# Side-chain changes in a minibinder against a bacterial adenylate cyclase

A tyrosine on a strand of this bacterial adenylate cyclase marks the site studied here. Nonpolar side chains lie beside it, and a neighbouring helix adds acidic and polar groups. The starting design, a 66-residue minibinder, meets this surface mainly through its first two helices.

Target sequence: MTKEIEKKYLIDINKLPSLTQGIEIKQGYISTSLRATTRIRVAGDKAYLTLKGRTQGLTRTEFEYQIPIEDAIQMLAEFCEGSAIEKTRYLVKQSKHTWEIDVFHGDNHGLVVAEIELGSEDESYDLPEWVTEDVSHEVKYCNSNLLTNPYKNWL

Starting design: QSDFERALDAAAFLYNRNLDPGVREAAIQFFRAVLRIYPPDEGAEVEMIFDDDDDGDERLRWRLRQ

A model of the two together, with the target as the first chain:
């Protein structure tokens, strides 16, 4: 069991540094109940089966297991409901932290979200100049919610 | 079929497709993690069952016991 502590931000794309070597992510959800989500993710040449608990503040319990990619592809087809989330993830180093910039595709095209993982909810960090609105508590930006209410429907 | 039952079926699927002990261990750990978050109703228990298929390969299935 691992704890995941993260914050989410919108970005000013015009101030973002050049992005290189993104990781292609395709993910689906076996379940998205209020207690937990179960997720299958293909990320580059690796695949994962993940259980995430309810968010409390900025923190969630996480159990993540690497699985064979061929199994993940079949499990996405057999066990996941609805379409999948598709995005490219870029890593951007800023000071002591690595930011994850997610560029969404398909029904979420046009959405770009930055995430930072923290060691504690109180950890201080510098905001890059390309960071704008803190959306950490806006549930519509959760990947599981983007399946049922995609970005194209916000506009 | 409930959401946690689909997750348990997915764990059993992963176990049954693989002979690699590492993948099988991951399937069992995931199965148990699901039950930690979604425990069965009071008085009920999820039973893991390991038995052989027609070819002698061990497989995982599960059932709910009252």
């Amino acid at each position: 069991m691992t704890k995941e502590i993260e914050k989410k931000y919108l970005i000013d794309i015009n101030k973002l540094p050049s992005l290189t070597q993104g990781i292609e992510i395709k993910q689906g959800y076996i379940s998205t109940s209020l207690r937990a989500t179960t997720r299958i993710r293909v990320a580059g040449d690796k695949a994962y089966l993940t259980l995430k608990g309810r968010t409390q503040g900025l923190t969630r319990t996480e159990f993540e297991y690497q699985i064979p990619i061929e199994d993940a592809i079949q499990m996405l087809a057999e066990f996941c409901e609805g379409s999948a989330i598709e995005k490219t993830r870029y890593l951007v180093k800023q000071s002591k932290h690595t930011w994850e910039i997610d560029v969404f595709h398909g029904d979420n095209h046009g959405l770009v979200v930055a995430e930072i993982e923290l060691g504690s909810e109180d950890e201080s960090y510098d905001l890059p100049e390309w960071v704008t609105e803190d959306v950490s508590h806006e549930v519509k930006y959760c990947n599981s919610n983007l399946l049922t209410n995609p970005y194209k429907n916000w506009l | 079929q409930s959401d946690f039952e689909r997750a348990l079926d997915a764990a059993a699927f992963l176990y049954n497709r693989n002979l690699d002990p590492g993948v099988r261990e991951a399937a069992i750990q995931f199965f148990r993690a699901v039950l930690r978050i979604y425990p069965p109703d009071e008085g009920a228990e999820v039973e893991m069952i390991f038995d052989d298929d027609d070819d002698g390969d061990e497989r995982l299935r599960w059932r709910l016991r009252q």

All structures and binding outcomes described here are computed predictions, with no measured affinity behind them. Each mutant is made from, and compared with, the working design, meaning the best design up to that point.

## R6K

Binder R6, in helix 1, hydrogen bonds to the backbone of target I30 and lies against target E81, forming a salt bridge. Lysine brings a predicted gain and is carried forward. K6 retains only the salt bridge, so the contacts do not explain the improvement.

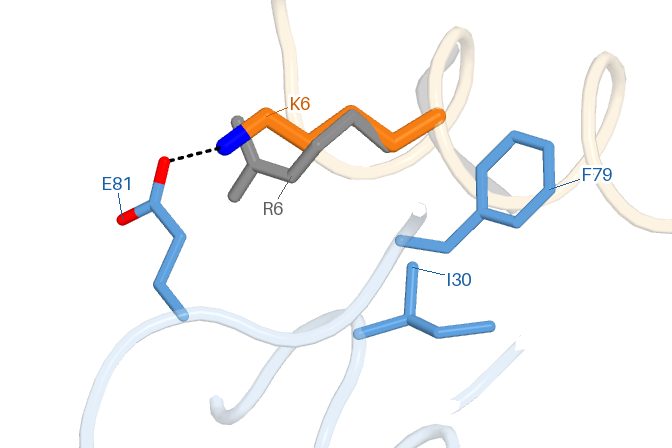
R6K near target I30, F79 and E81, with the old side chain gray, the new one orange and target residues blue. Here and below, any dashes link polar atoms that lie close in one sampled model; only those that persist from model to model count as bonds in the text.

## F30R

F30 in binder helix 2 nestles among target T38, L49, L51 and Y65. Changing it to arginine causes a large predicted loss. The complex can no longer be modelled with confidence, probably because a charge is costly to bury in this mostly nonpolar pocket.

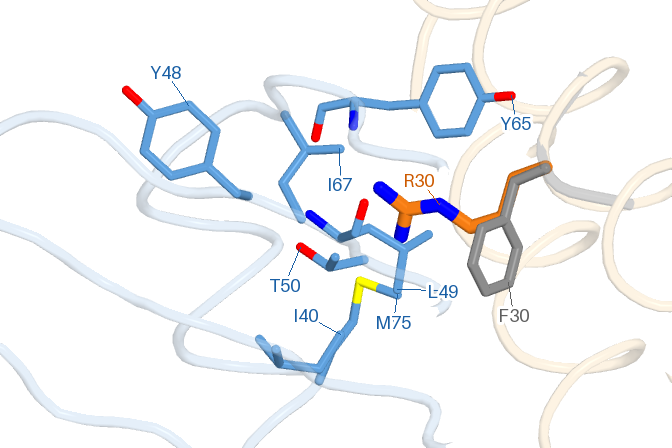
F30R overlaid on the earlier pose, with target residues including L49, Y65, I67 and M75.

## W62Y

Tyrosine replaces W62, a residue of the binder's second strand with no lasting target contact. The result is a predicted gain, and the change joins R6K in the working design. Y62 makes no lasting contact either, while binder I37 and Y38 stop packing against target R35 and S33, respectively. An effect on the binder's own fold is possible, but the interface offers no explanation.

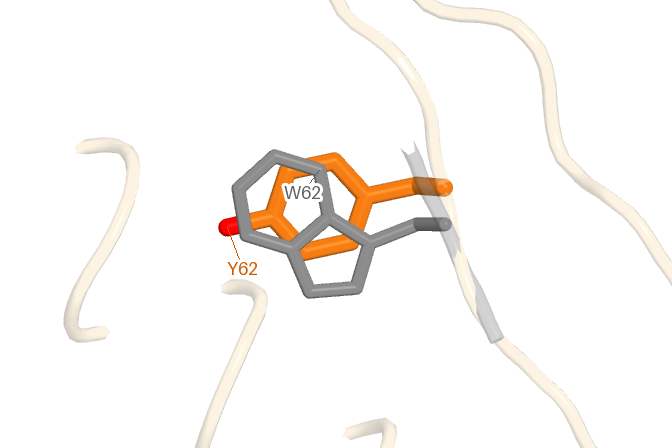
W62Y, with no target residue near enough to be drawn.

## I37F

Binder I37, in helix 2, rests against target L51 and F63. With phenylalanine here, the predicted loss is large. F37 keeps those partners, reaches target A36, G53 and T61, and forms a backbone hydrogen bond to target R35. Binder Y38 also gains contacts with target S31 and S33. A wider footprint need not be a better fit, and the ring may crowd this end of the helix.

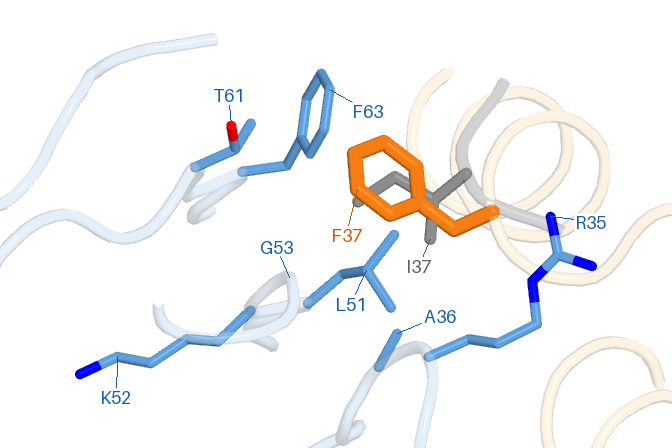
I37F amid target R35, A36, L51, G53, T61 and F63.

## D41E

D41 in binder helix 3, which has no steady partner on the target, is lengthened to glutamate. The prediction is essentially unchanged, and the change is not kept. E41 finds no steady partner either, and the hydrogen bond from binder Y38 to target S33 disappears at no evident cost.

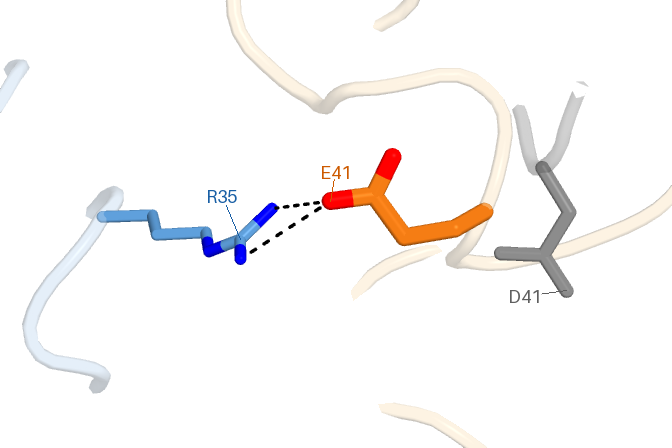
D41E shown with target R35.

## K6R

Binder K6, salt-bridged to target E81, reverts to arginine, now in the presence of Y62. A predicted loss follows. R6 hydrogen bonds to the backbone of target I30 and F79 but lacks the salt bridge. That absence cannot be the whole reason, since lysine is also preferred in the first comparison, where both residues form the bridge.

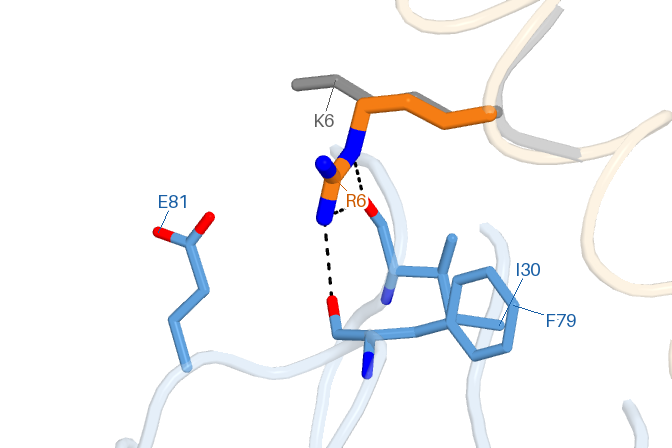
K6R beside target I30, F79 and E81.

## I37L

Leucine replaces its isomer, binder I37, against target L51 and F63. This produces a large predicted loss. L37 holds the same partners and adds target A36, while binder Y38 gains a hydrogen bond to target S31, as it does with I37F. Since both replacements are hydrophobic, the position seems to depend on isoleucine's particular β-branched shape.

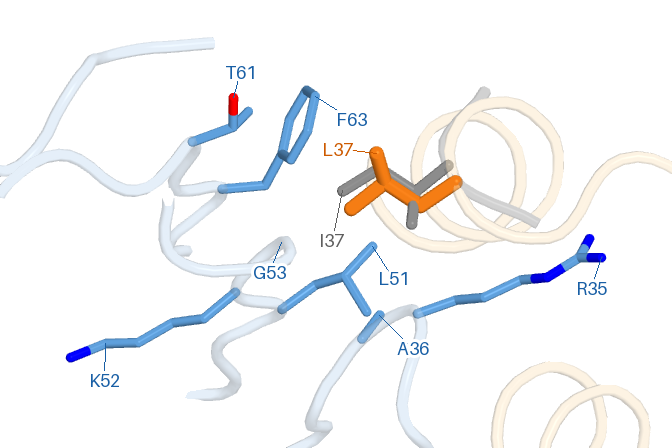
I37L with target residues including A36, L51, G53 and F63.

## D9M

D9 in binder helix 1 only grazes target F79. Methionine leaves the prediction about level and is not adopted. M9 is just as peripheral, and binder A10 loses its packing against F79. The added nonpolar surface apparently finds little to cover.

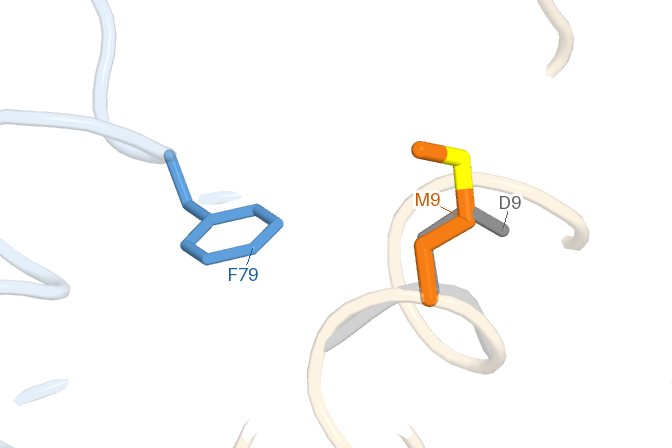
D9M next to target F79.

## K6I, F13L and R17N

Three residues of binder helix 1 change together. K6 pairs with target E81, F13 lies across target Q74, M75 and F79, and R17 forms a salt bridge to target D71 and a hydrogen bond to Q74. The combination gives a large predicted loss. I6 now touches target I30 and F79, L13 keeps the phenylalanine's partners, and N17 hydrogen bonds to D71 and Q74. The missing charge pairs or the smaller side chain at position 13 could be responsible, but this mutant cannot separate them.

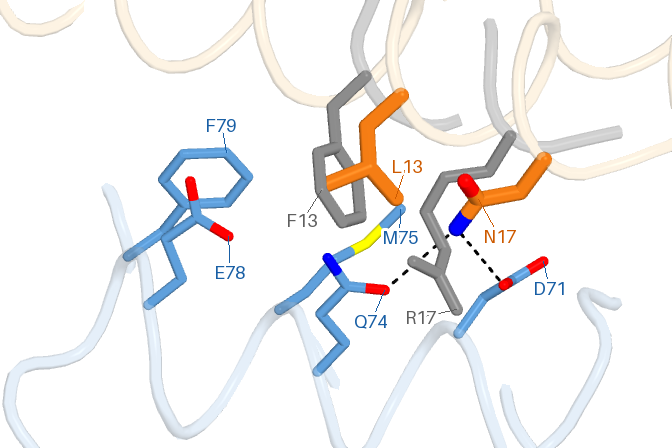
F13L and R17N facing target D71, Q74, M75, E78 and F79.

## L14Y, V23A and A26F

Binder L14 touches target I67 and D71, binder V23 meets target P68, and binder A26 sits against target Y65. Placing rings at positions 14 and 26 while trimming position 23 leads to a large predicted loss. No reliable binding arrangement emerges. Crowding by the rings is plausible, although no single change can be blamed.

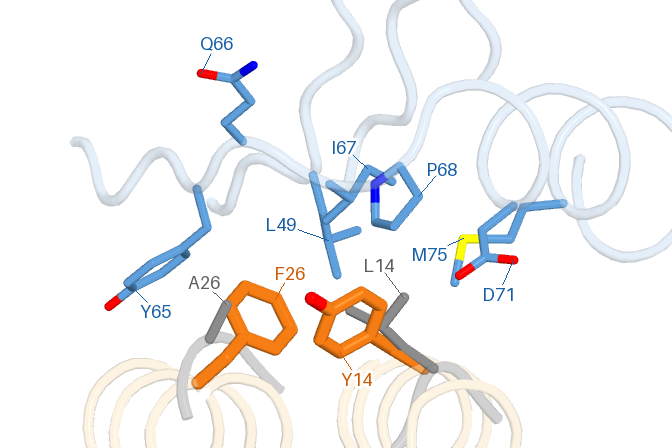
L14Y and A26F with target residues including Y65, I67, P68 and D71.

## Q29E, P39G and D41E

In the binder, Q29 of helix 2 lies against target Y65 and makes a backbone hydrogen bond to it, loop residue P39 brushes target R35, and D41 has no steady contact. The three changes yield neither a predicted gain nor a loss, so the working design stands. E29 keeps the packing without the hydrogen bond, G39 has no lasting partner, and E41 forms a salt bridge with R35. These effects may cancel, or each may simply be small.

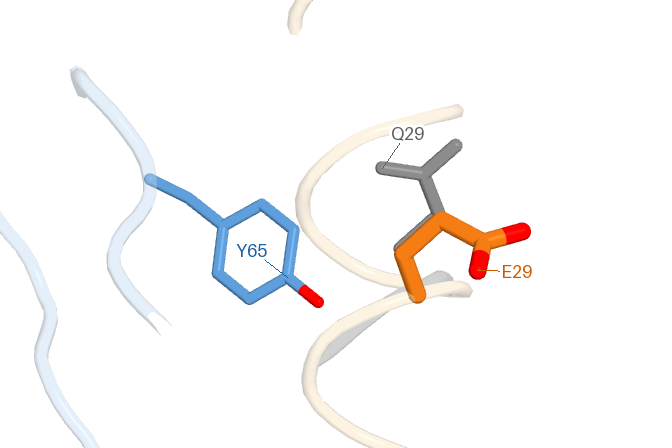
Q29E beside target Y65.

## N18Q

N18, in the loop after binder helix 1, hydrogen bonds to target D71. Extending it by one methylene to glutamine incurs a large predicted loss. Q18 still makes the bond, and both it and binder R17 now pack against D71. The contacts show no obvious defect, though the longer chain may reach its partner with more strain.

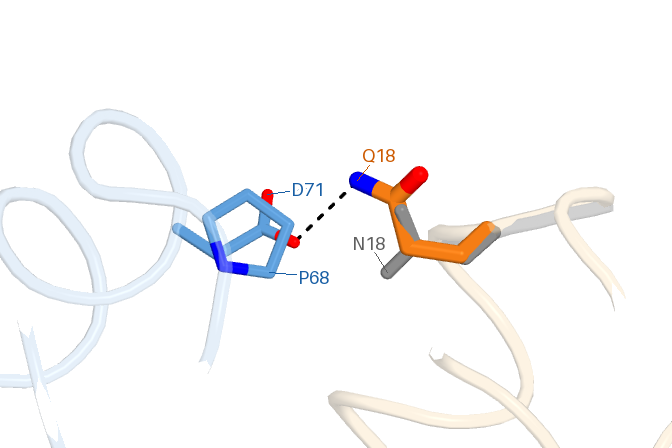
N18Q near target P68 and D71.

## R17W

Tryptophan takes the place of binder R17, which bonds to target D71 and Q74. The outcome is a large predicted loss, and the binder's placement becomes uncertain. A bulky, neutral indole cannot form the salt bridge to D71 and probably suits this polar patch poorly.

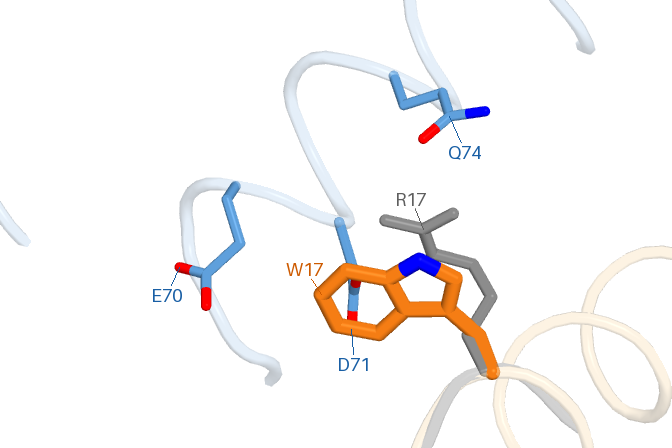
R17W overlaid on the earlier pose, with target E70, D71 and Q74.

## K6I

Binder K6, the partner of target E81, now becomes isoleucine with no accompanying change. This too is a large predicted loss, leaving no dependable model of the complex. K6I is thus harmful by itself and may contribute to the result of the earlier triple mutant. Removal of the positive charge and the poorer fit of a β-branched residue in a helix are both possible causes.

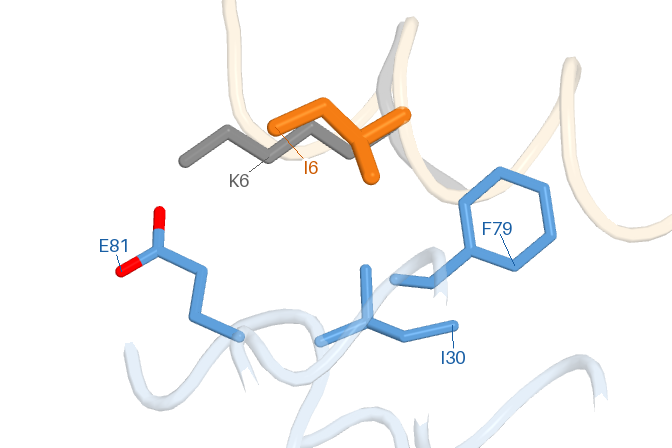
K6I with target I30, F79 and E81.

## A7D, Q29E and E45R

A7 in binder helix 1 lightly touches target I30 and T38, binder Q29 contacts target Y65, and E45 in binder helix 3 has no steady partner. Together the changes deliver a predicted gain, and all three enter the working design.

D7 hydrogen bonds to target S31 and T38 and packs against the latter. E29 preserves the glutamine's contacts, while R45 remains unengaged. Elsewhere, binder F13 gains packing with target E78 and binder R17 with target Q74, and binder Y38 loses its bond to target S33. A carboxylate is a good acceptor for serine and threonine hydroxyls, which makes D7 an attractive explanation, but none of these changes is tested alone.

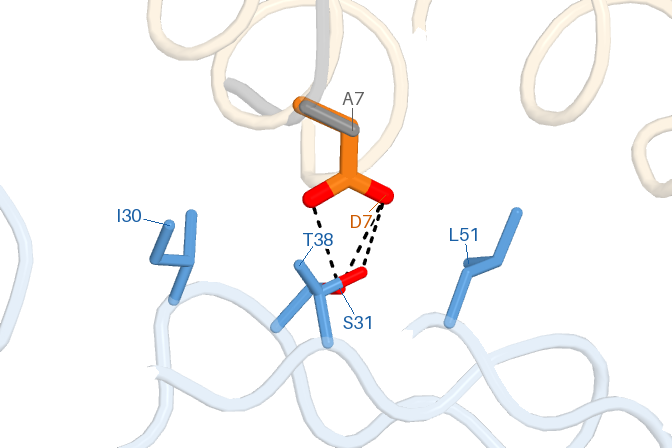
A7D among target I30, S31, T38 and L51.

## N18K

Binder N18, still hydrogen bonded to target D71, becomes lysine. The mutant shows a large predicted loss and cannot be placed confidently on the target. Although lysine complements the aspartate's charge, this result and N18Q together suggest that the loop needs the shorter reach of asparagine.

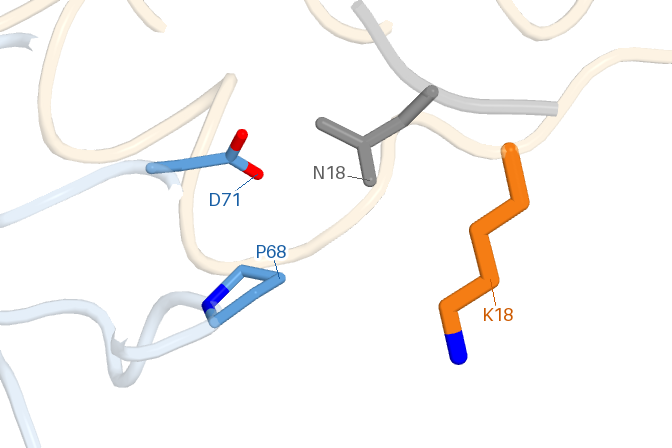
N18K overlaid on the earlier pose, with target P68 and D71.

## L14N

Asparagine replaces binder L14, which lies against target I67 and D71. A large predicted loss results, with no trustworthy binding geometry. The two side chains are broadly similar in shape, so the likely cost is burying a polar amide against I67.

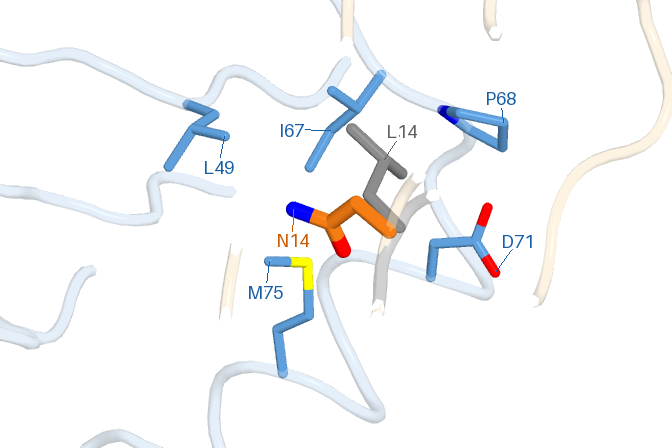
L14N overlaid on the earlier pose, with target L49, I67, P68, D71 and M75.

## K6L, A10I and A33I

In the current working design, K6 only skims target I30 and F79, while binder A10 and A33 sit against target F79 and F63, respectively. Branched hydrophobic residues at all three positions bring a large predicted loss. The bound arrangement is too uncertain to interpret. The isoleucines may overfill spaces suited to alanine, but the removal of lysine is another candidate, given K6I.

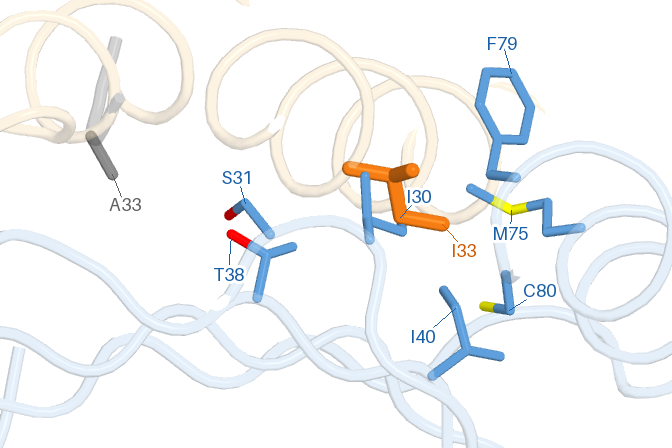
A33I overlaid on the earlier pose, with target residues including I30, T38, M75 and F79.

## K6E, N18T and V23A

This mutant reverses the charge of binder K6, near target I30 and F79, and shortens binder N18 and V23, the partners of target D71 and P68. The predicted loss is large. E6 makes only glancing contact, T18 has no steady partner, and A23 still touches P68. Binder D3, F30 and P39 also lose packing with target S31, L51 and R35, respectively. The missing bond to D71 and a negative charge near target E81 may both matter, though neither is isolated.

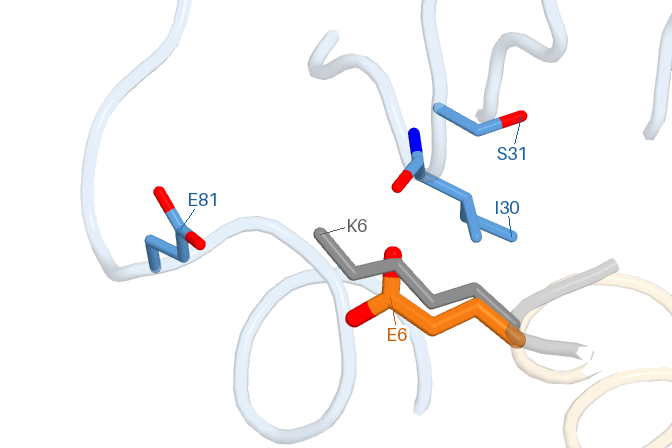
K6E near target I30, S31 and E81.

## The final design: R6K, A7D, Q29E, E45R and W62Y

The best design overall carries these five changes. It represents a large predicted gain over the start, and its interface is modelled with confidence.

Final design: QSDFEKDLDAAAFLYNRNLDPGVREAAIEFFRAVLRIYPPDEGARVEMIFDDDDDGDERLRYRLRQ

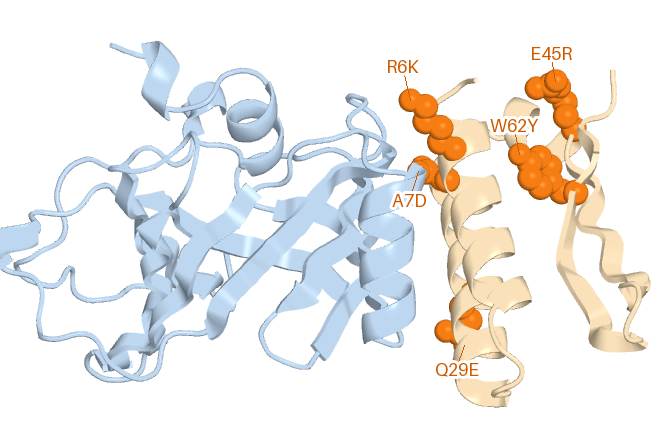
The final complex, with the target pale blue, the binder pale orange and side chains that differ from the start as orange spheres.

The predictions favor a closely fitted nonpolar centre. On the binder, this means phenylalanine at position 30 against target T38, L49, L51 and Y65, leucine at 14 against target I67, and isoleucine at 37 against target L51 and F63. Binder F13, V23 and the small A10, A26 and A33 complete the surface, although they are varied only in combinations and their individual requirements are less certain.

Around this centre, the predictions favor arginine at binder position 17 and asparagine at 18, both directed at target D71, and lysine at 6 despite its faint final contacts. Aspartate at 7, bonding to target S31 and T38, is supported as part of a set with binder E29 and R45. Tyrosine at 62 helps without steady target contact, whereas the changes tried at 9 and 41 make little difference.

The changes to avoid, on this computed evidence, are charged or polar groups in the nonpolar centre, removal of the positive residues at binder positions 6 and 17, and even conservative reshaping at 18 and 37, where added contacts accompany large predicted losses.